Substitutions in an antibody Fv against a TRAM domain-containing protein

The target was a TRAM domain-containing protein from Natrialbaceae: MTELTIPRDAGTEEASALVKEHVAVGDKVEIREADRTGGDDVAMTGEVTGIEPGYLELDGQSPKNGSPRYDEIRTVTRVDAETGGH

The starting Fv, numbered sequentially along each chain, was: VH: QVQLVQSGAEVRKPGASVTVSCKTSGYSSDKHSIVWVRQAPGQGLEWMGVINPKGSLRYFAQKFKGRVTLTRDTSTSTVFMELSSLRSDDTAIYYCARMPEEPDDYGNEEDSPFWGQGTLVTVSS VL: DIVMTQSPLSLPVTPGEAASISCRSSQSLLLKEDYNYLDWYLQKPGQSPQLLIYLASNRFTGVPHRFSGSGSGTEFTLKISRVEAEDVGVYYCMQSVFRYTFGQGTKVEIK

This is the structural model for those sequences.
């Protein structure tokens, strides 16, 4: 399974648990954020470098510099993951 | 020496788009995110968005989502901010800034915060 | 989002007097029990913002010792022990825990 969609009514704890089951450190992912303004979704790409309590670390970046909080994520798609299991 | 040199002042009509460039030099540009901050006349500083070193991660303040685009050309060490659907209240000075990633970066000249000189964008009919 | 609230918004001072500016955040800026991600900037008239204090209490390179920062969690203070004419400008606190948020600014001017 390569794409996770987070339910719009998920809280941060549920979103975190779903992401943690879907990805592993080293996976390349595409992230689309939850849109709250009605603008176009912005896709982001990066390598998972950490699975932190409050955010998914991509390319070694902190949330201030681009890594998404779990409550900002609508979809996570693994691009370079091994088949299966993560 | 670290430099962030921004493109010159721009005048636009409402409904148009504008692009401001930020050319970085004097440090390894593959290590630092660039943020964009604006300041309307007589007003405070307002964060607009951030782009990571690779240009693959971009985040925007909610107010600007859908109107702002950040891109990076690594071959020229230049970051671009495009603001579309301009309104008169978008008249402001626009700054790019290099921001530290870790606490130790503040004490290191190659990694500490650095701001561009600012670019005045005027939106008037 | 993390809201930053400064007070006062205007601070006229006599040269040589002390000045104090407060900054409150809507959420704790203390991460991993190690650092408060709160910076203080000065913007002098006609200039780009310049860093004064980083991570709540550390003076940036070249900043005079009359500037000091303190506080933790949600309450922070910038103090200027003896205001000089060159200190005129607008002071901003900025959080960098999640993205970036500035306070409204405190305009310091000589009366």
């Amino acid at each position: 399974m390569t794409e996770l969609t987070i339910p719009r009514d998920a809280g941060t704890e549920e979103a975190s648990a779903l992401v943690k089951e879907h990805v592993a450190v080293g996976d390349k992912v595409e992230i689309r954020e939850a849109d709250r303004t009605g603008g176009d979704d912005v896709a982001m790409t990066g390598e998972v470098t950490g699975i932190e309590p409050g955010y998914l670390e991509l390319d070694g970046q902190s949330p201030k510099n681009g890594s998404p909080r779990y409550d900002e994520i609508r979809t996570v798609t693994r691009v370079d993951a091994e088949t299966g299991g993560h | 020496q670290v430099q962030l040199v921004q493109s010159g002042a721009e005048v636009r009509k409402p409904g148009a788009s504008v692009t401001v460039s930020c050319k970085t030099s004097g440090y390894s540009s593959d290590k630092h995110s660039i943020v964009w901050v604006r300041q309307a006349p007589g007003q405070g500083l307002e964060w607009m968005g951030v782009i990571n070193p690779k240009g693959s991660l971009r985040y925007f303040a909610q107010k600007f989502k859908g109107r702002v685009t950040l891109t990076r050309d690594t071959s020229t060490s230049t970051v671009f901010m495009e603001l579309s659907s301009l309104r008169s209240d978008d008249t402001a000075i626009y700054y790019c800034a290099r921001m530290p990633e870790e606490p130790d970066d503040y004490g290191n000249e190659e990694d500490s915060p650095f701001w561009g000189q600012g670019t005045l964008v005027t939106v008037s009919s | 989002d993390i809201v930053m609230t400064q007070s006062p918004l205007s601070l006229p001072v006599t040269p040589g007097e002390a000045a104090s500016i407060s900054c409150r955040s809507s959420q704790s800026l203390l991460l991993k029990e190690d650092y408060n991600y709160l910076d203080w900037y000065l913007q002098k008239p006609g200039q780009s913002p310049q860093l004064l204090i980083y991570l709540a209490s550390n003076r940036f390179t070249g900043v005079p010792h009359r500037f000091s920062g303190s506080g933790s969690g949600t309450e922070f203070t910038l103090k200027i022990s003896r205001v000089e004419a060159e200190d005129v400008g607008v002071y901003y606190c900025m959080q960098s825990v999640f993205r970036y948020t500035f306070g409204q600014g405190t305009k310091v001017e000589i009366k």

All structures and binding outcomes described here were computed, and none was measured.

The first design combined VH V50Y and VH E101F. The valine had touched target N65, while the glutamate lay against target Q61 and hydrogen-bonded to S62 and N65 (residues without a VH or VL label are the target's). It scored below the starting Fv, which remained the incumbent. No reliable binding geometry emerged, perhaps because the rings crowded N65 or because polar bonds were lost.

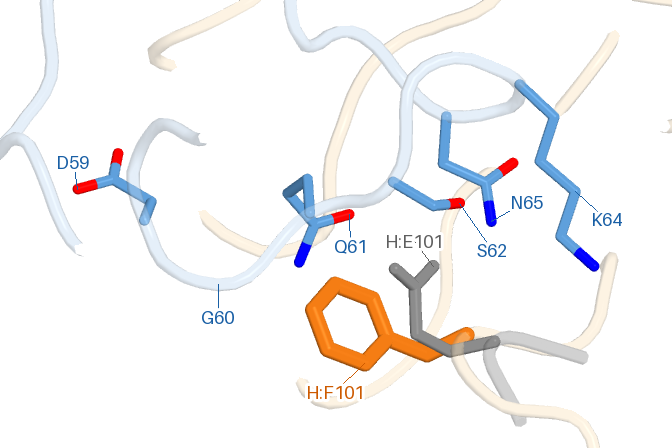
VH E101F, laid onto the earlier pose near target Q61, S62 and N65, with the old side chain gray, the new orange and target residues blue. Dashes in these pictures mark polar contacts in a single prediction; the text follows the consensus of the predictions, so the two can differ.

The second design introduced VH L57T and VL F98W. The leucine had nestled among M44, L58, Q61 and G66, and the phenylalanine against P63 and R69. The pair was predicted to strengthen binding and was kept. In a shifted pose, the threonine touched only M44 and the tryptophan met Y55 and P63. VL K32 gained a salt bridge to E57 as VH K54 lost one to D59, so gains on VL may have outweighed losses on VH.

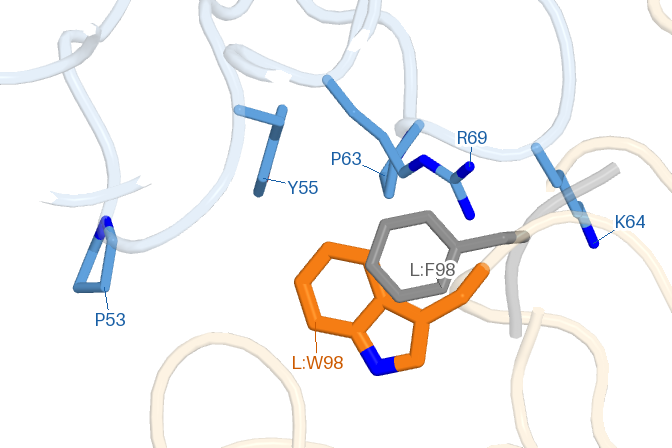
VL F98W with target Y55, P63 and R69.

Next, the reversion VH T57L accompanied VH E101N. The threonine had contacted M44, and the glutamate had bonded to N65. This design ranked higher and became the incumbent. The pose moved again, giving up the VL K32 bridge and restoring that of VH K54. Leucine recovered its former neighbours, probably burying more nonpolar surface than threonine could, while asparagine hydrogen-bonded to N65 and the backbone of G60 and S62.

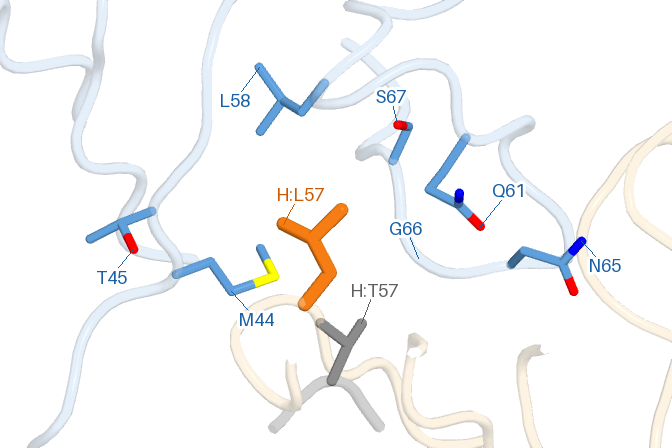
VH T57L among target M44, L58, Q61 and G66.

VH S56L was then paired with VL R99G. The serine had hydrogen-bonded to the T45 backbone; the arginine had bonded to the backbone of P63 and S67 and formed a salt bridge with E72. Binding was predicted to be severely impaired, and the complex could not be modelled with confidence. Glycine could replace none of the arginine's side-chain bonds, a likely cause, although the leucine may have contributed.

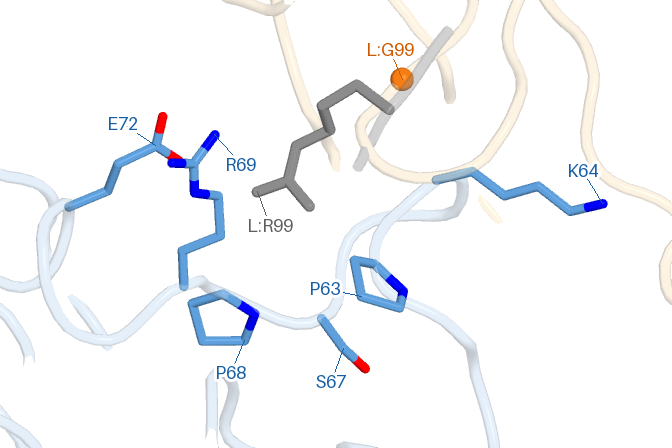
VL R99G with target P63, S67 and E72.

The fifth design carried VH N52S and VH S56T. The asparagine had only grazed D59, Q61 and N65, whereas the serine held the T45 backbone. The substitutions were expected to enhance affinity and were carried forward. Threonine preserved the T45 bonds, and the new serine just brushed N65. VH S33 gained a hydrogen bond to N65 and VH P53 met Q61, suggesting that a smaller residue at VH 52 let the loops settle closer.

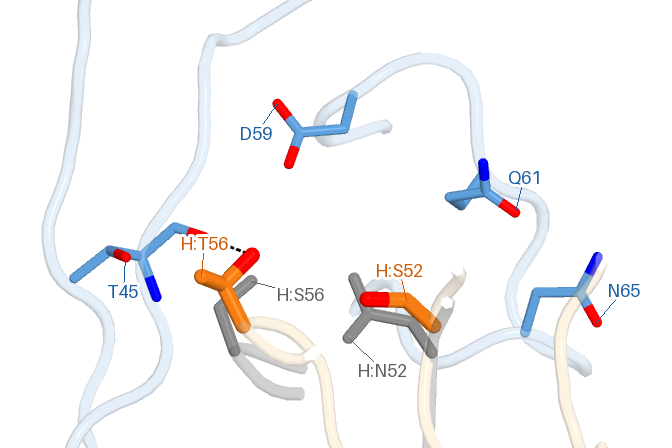
VH N52S and VH S56T near target T45, D59, Q61 and N65.

VH S33G and VH T56I replaced the serine bonded to N65 and the threonine bonded to T45. The design ranked lower than the incumbent. Glycine scarcely reached N65, and isoleucine leaned on T45 without hydrogen bonding. Removing the hydroxyls apparently cost more than VH N101 recovered through new bonds to G60 and S62.

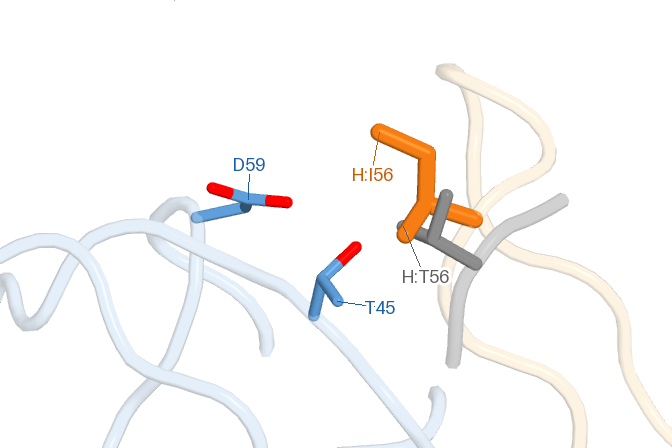
VH T56I beside target T45 and D59.

The seventh design joined VL W98L to VL R99H. The tryptophan had covered Y55, P63 and R69, and the arginine had held P63, S67 and E72. It scored far below the incumbent. Leucine retained only R69, while histidine made glancing contact with P63 and K64. Shorter and mostly uncharged, histidine was presumably unable to span the target's backbone and E72.

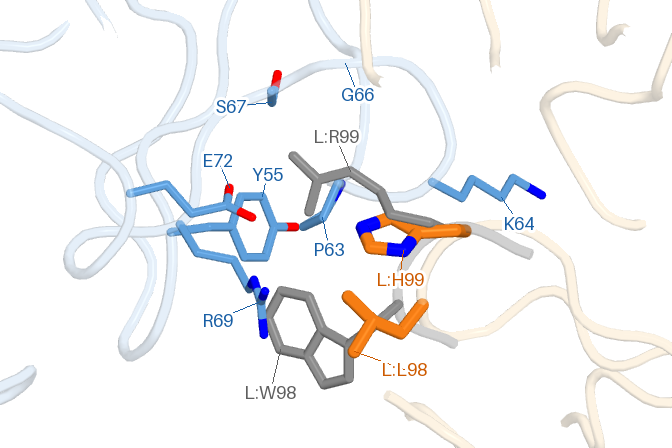
VL W98L and VL R99H with target Y55, P63, R69 and E72.

VH P100A and VL R99F changed a proline whose backbone bonded to K64 and the arginine that bridged to E72. Together they were predicted to weaken binding greatly. Alanine kept the backbone bond, but phenylalanine lay against T37 and K64 in a displaced pose, and VH K65 lost its salt bridge to E33. The missing arginine seemed the likelier cause.

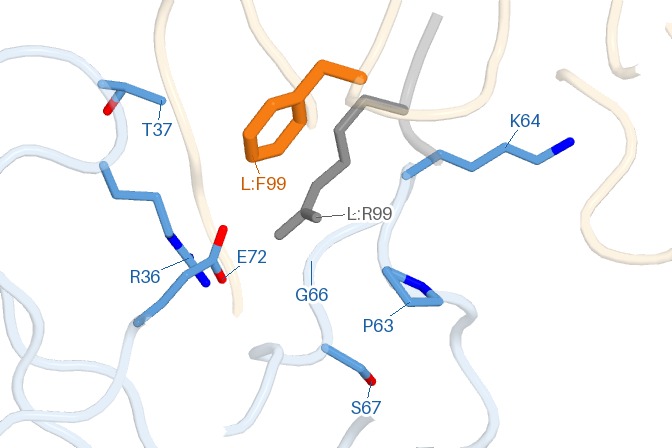
VL R99F near target T37, P63, K64 and E72.

In the ninth design, VH N101D replaced an asparagine bonded to N65, and VL W98Y the ring lying across Y55, P63 and R69. Affinity was expected to be reduced. Aspartate kept the N65 bond, tyrosine exchanged Y55 for a hydrogen bond to E72, and the bridge from VH K54 to D59 disappeared. These mixed changes did not clearly explain the result.

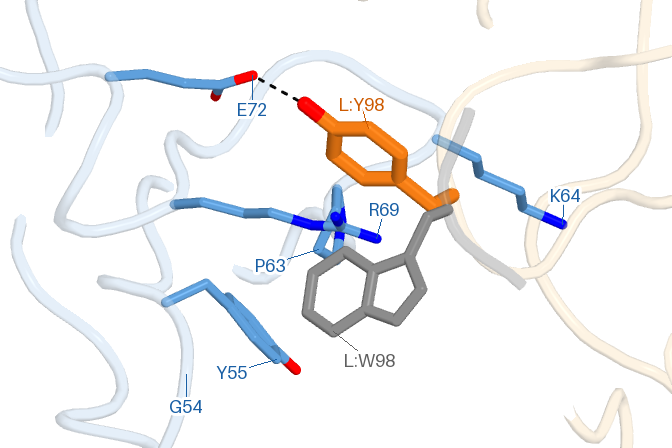
VL W98Y with target Y55, P63, R69 and E72.

VH S52V and VH P53R followed, at a serine that skimmed N65 and a proline resting on Q61. This design scored below the incumbent. Neither new side chain made more than faint contact, and the pose shifted, separating VH S33 and VH V50 from N65. The small serine and rigid proline may have maintained a loop shape suited to that surface.

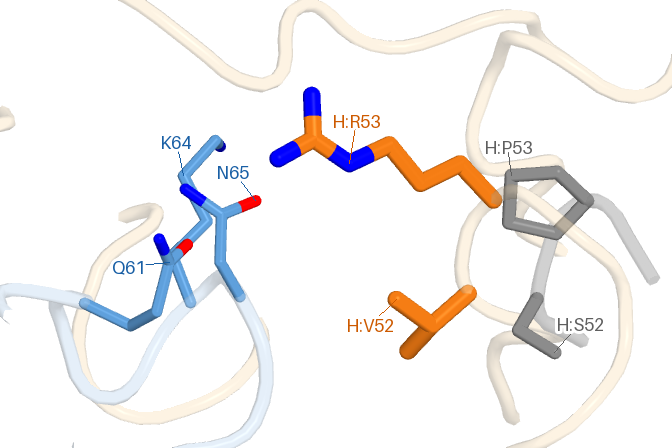
VH S52V and VH P53R near target Q61, K64 and N65, with the old binder laid onto the new pose.

Another design combined VH S33N, at the serine bonded to N65, with VL W98D, at the tryptophan touching Y55, P63 and R69. It ranked much lower and yielded no dependable structure of the complex. Crowding at N65 and loss of the aromatic surface were both plausible, but this design could not separate them.

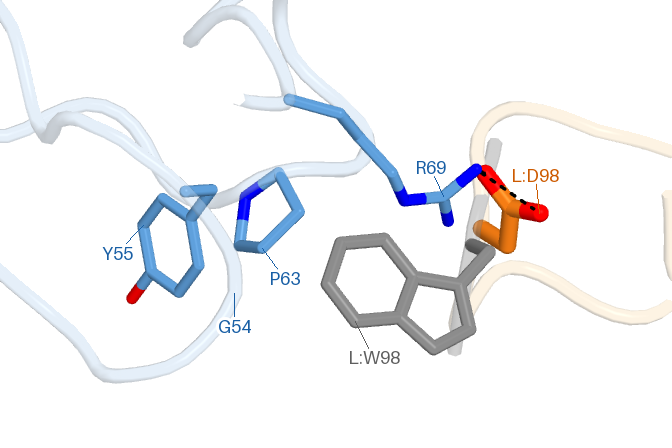
VL W98D beside target Y55, P63 and R69.

VL S96Y and VL Y100R altered the surroundings of K64, which the serine had lightly touched and the tyrosine had pressed against. They were predicted to impair binding sharply, and the Fv's placement became uncertain. Added bulk and a positive charge beside a lysine could each have been unfavourable.

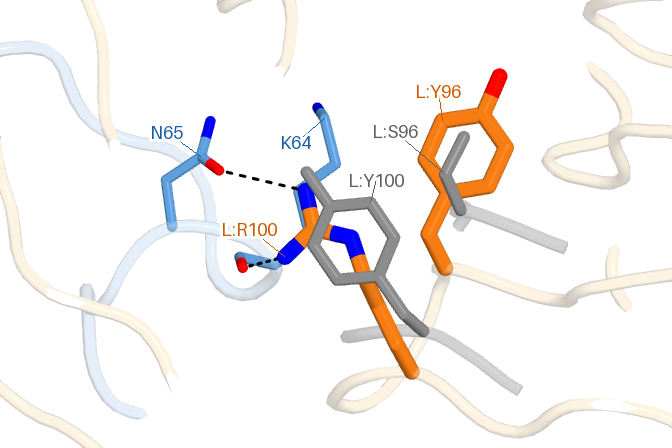
VL S96Y and VL Y100R with target K64 and N65.

The thirteenth design made VH S33T and VL R99E, where serine had engaged N65 and arginine had engaged P63, S67 and E72 despite the nearby positive charge of R69. The pair was expected to reduce affinity. Threonine preserved the N65 contacts and glutamate formed a salt bridge with R69, but backbone bonds from VH T56 to T45 and VH P100 to K64 were lost. The new bridge probably compensated only partly for the arginine's network.

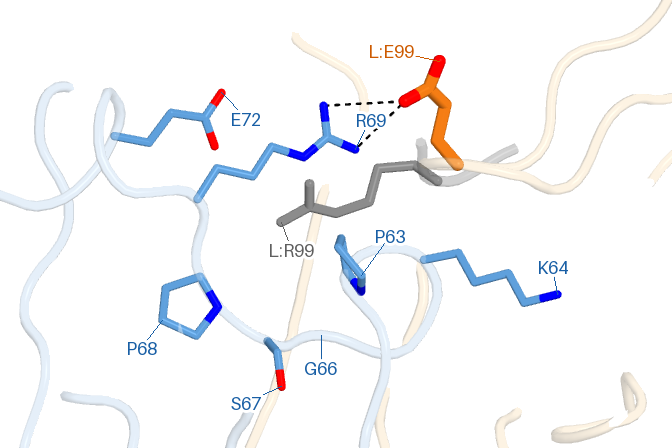
VL R99E among target P63, S67, R69 and E72.

VH V50F and VH Y59N replaced a valine set against K64 and N65 and a tyrosine hydrogen-bonded to E72. The design scored far below the incumbent, with no trustworthy binding mode. As in the first design, a ring at VH 50 may have been too large, though neither design changed that position alone.

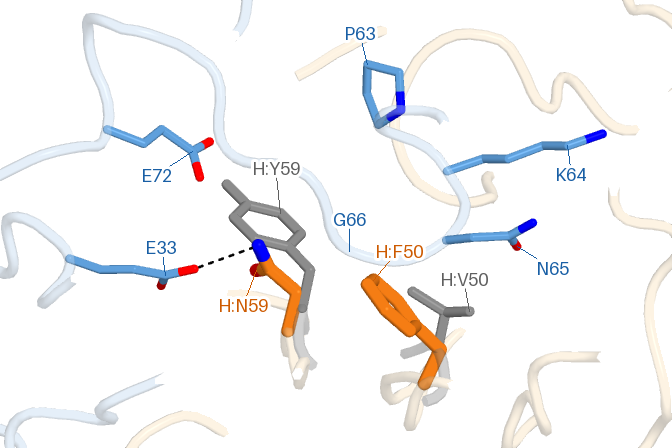
VH V50F and VH Y59N near target K64, N65 and E72.

The fifteenth design paired VL S96D with VL W98D. The serine had hardly reached K64, and the tryptophan had contacted Y55, P63 and R69. The substitutions were predicted to improve binding and were retained. VL D96 formed a salt bridge with K64, VL D98 formed one with R69, and VL R99 gained contact with K64. Charge complementarity apparently outweighed the lost ring. The earlier setback with VL W98D therefore probably reflected VH S33N or the absence of VL D96.

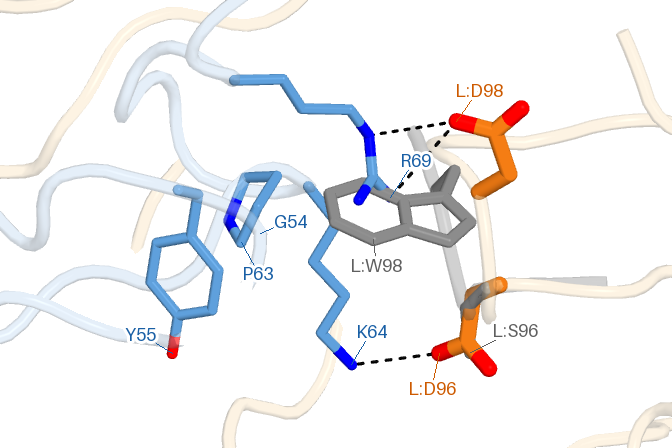
VL S96D and VL W98D with target P63, K64 and R69.

This design was the best overall and ranked far higher than the start. It carried VH N52S, VH S56T, VH E101N, VL S96D and VL F98D: VH: QVQLVQSGAEVRKPGASVTVSCKTSGYSSDKHSIVWVRQAPGQGLEWMGVISPKGTLRYFAQKFKGRVTLTRDTSTSTVFMELSSLRSDDTAIYYCARMPNEPDDYGNEEDSPFWGQGTLVTVSS VL: DIVMTQSPLSLPVTPGEAASISCRSSQSLLLKEDYNYLDWYLQKPGQSPQLLIYLASNRFTGVPHRFSGSGSGTEFTLKISRVEAEDVGVYYCMQDVDRYTFGQGTKVEIK

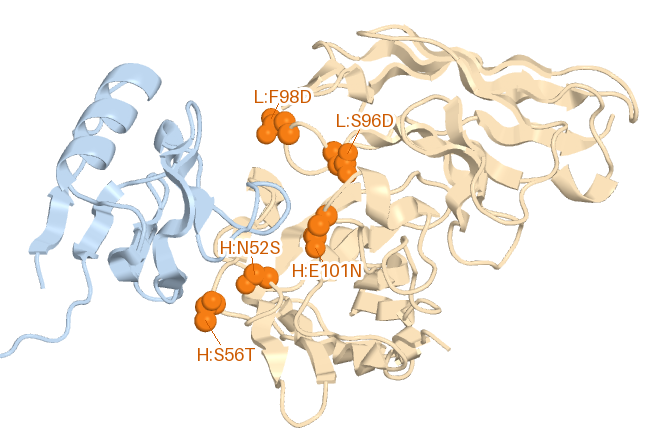
The final complex, with the target pale blue, the binder pale orange and side chains differing from the start as orange spheres.

The predictions favoured a binder that matched the charges and hydrogen-bonding groups between target Q61 and E72. Aspartates at VL 96 and VL 98, introduced together, answered K64 and R69, with VL Y100 flanking K64. Arginine at VL 99 linked the target's backbone to E72, which VH Y59 also held. N65 was best served by compact partners: serine at VH 33, valine at VH 50 and asparagine at VH 101. The preferred VH loop had a small residue at 52, proline at 53 against Q61, threonine at 56 along the T45 backbone and leucine at 57 against M44 and L58.

The predictions disfavoured every design that replaced VL R99, as well as those with a ring at VH 50, a nonpolar side chain at VH 56, no hydroxyl at VH 33, or added bulk and positive charge beside K64. Because substitutions came in pairs, these single-position preferences remained inferences.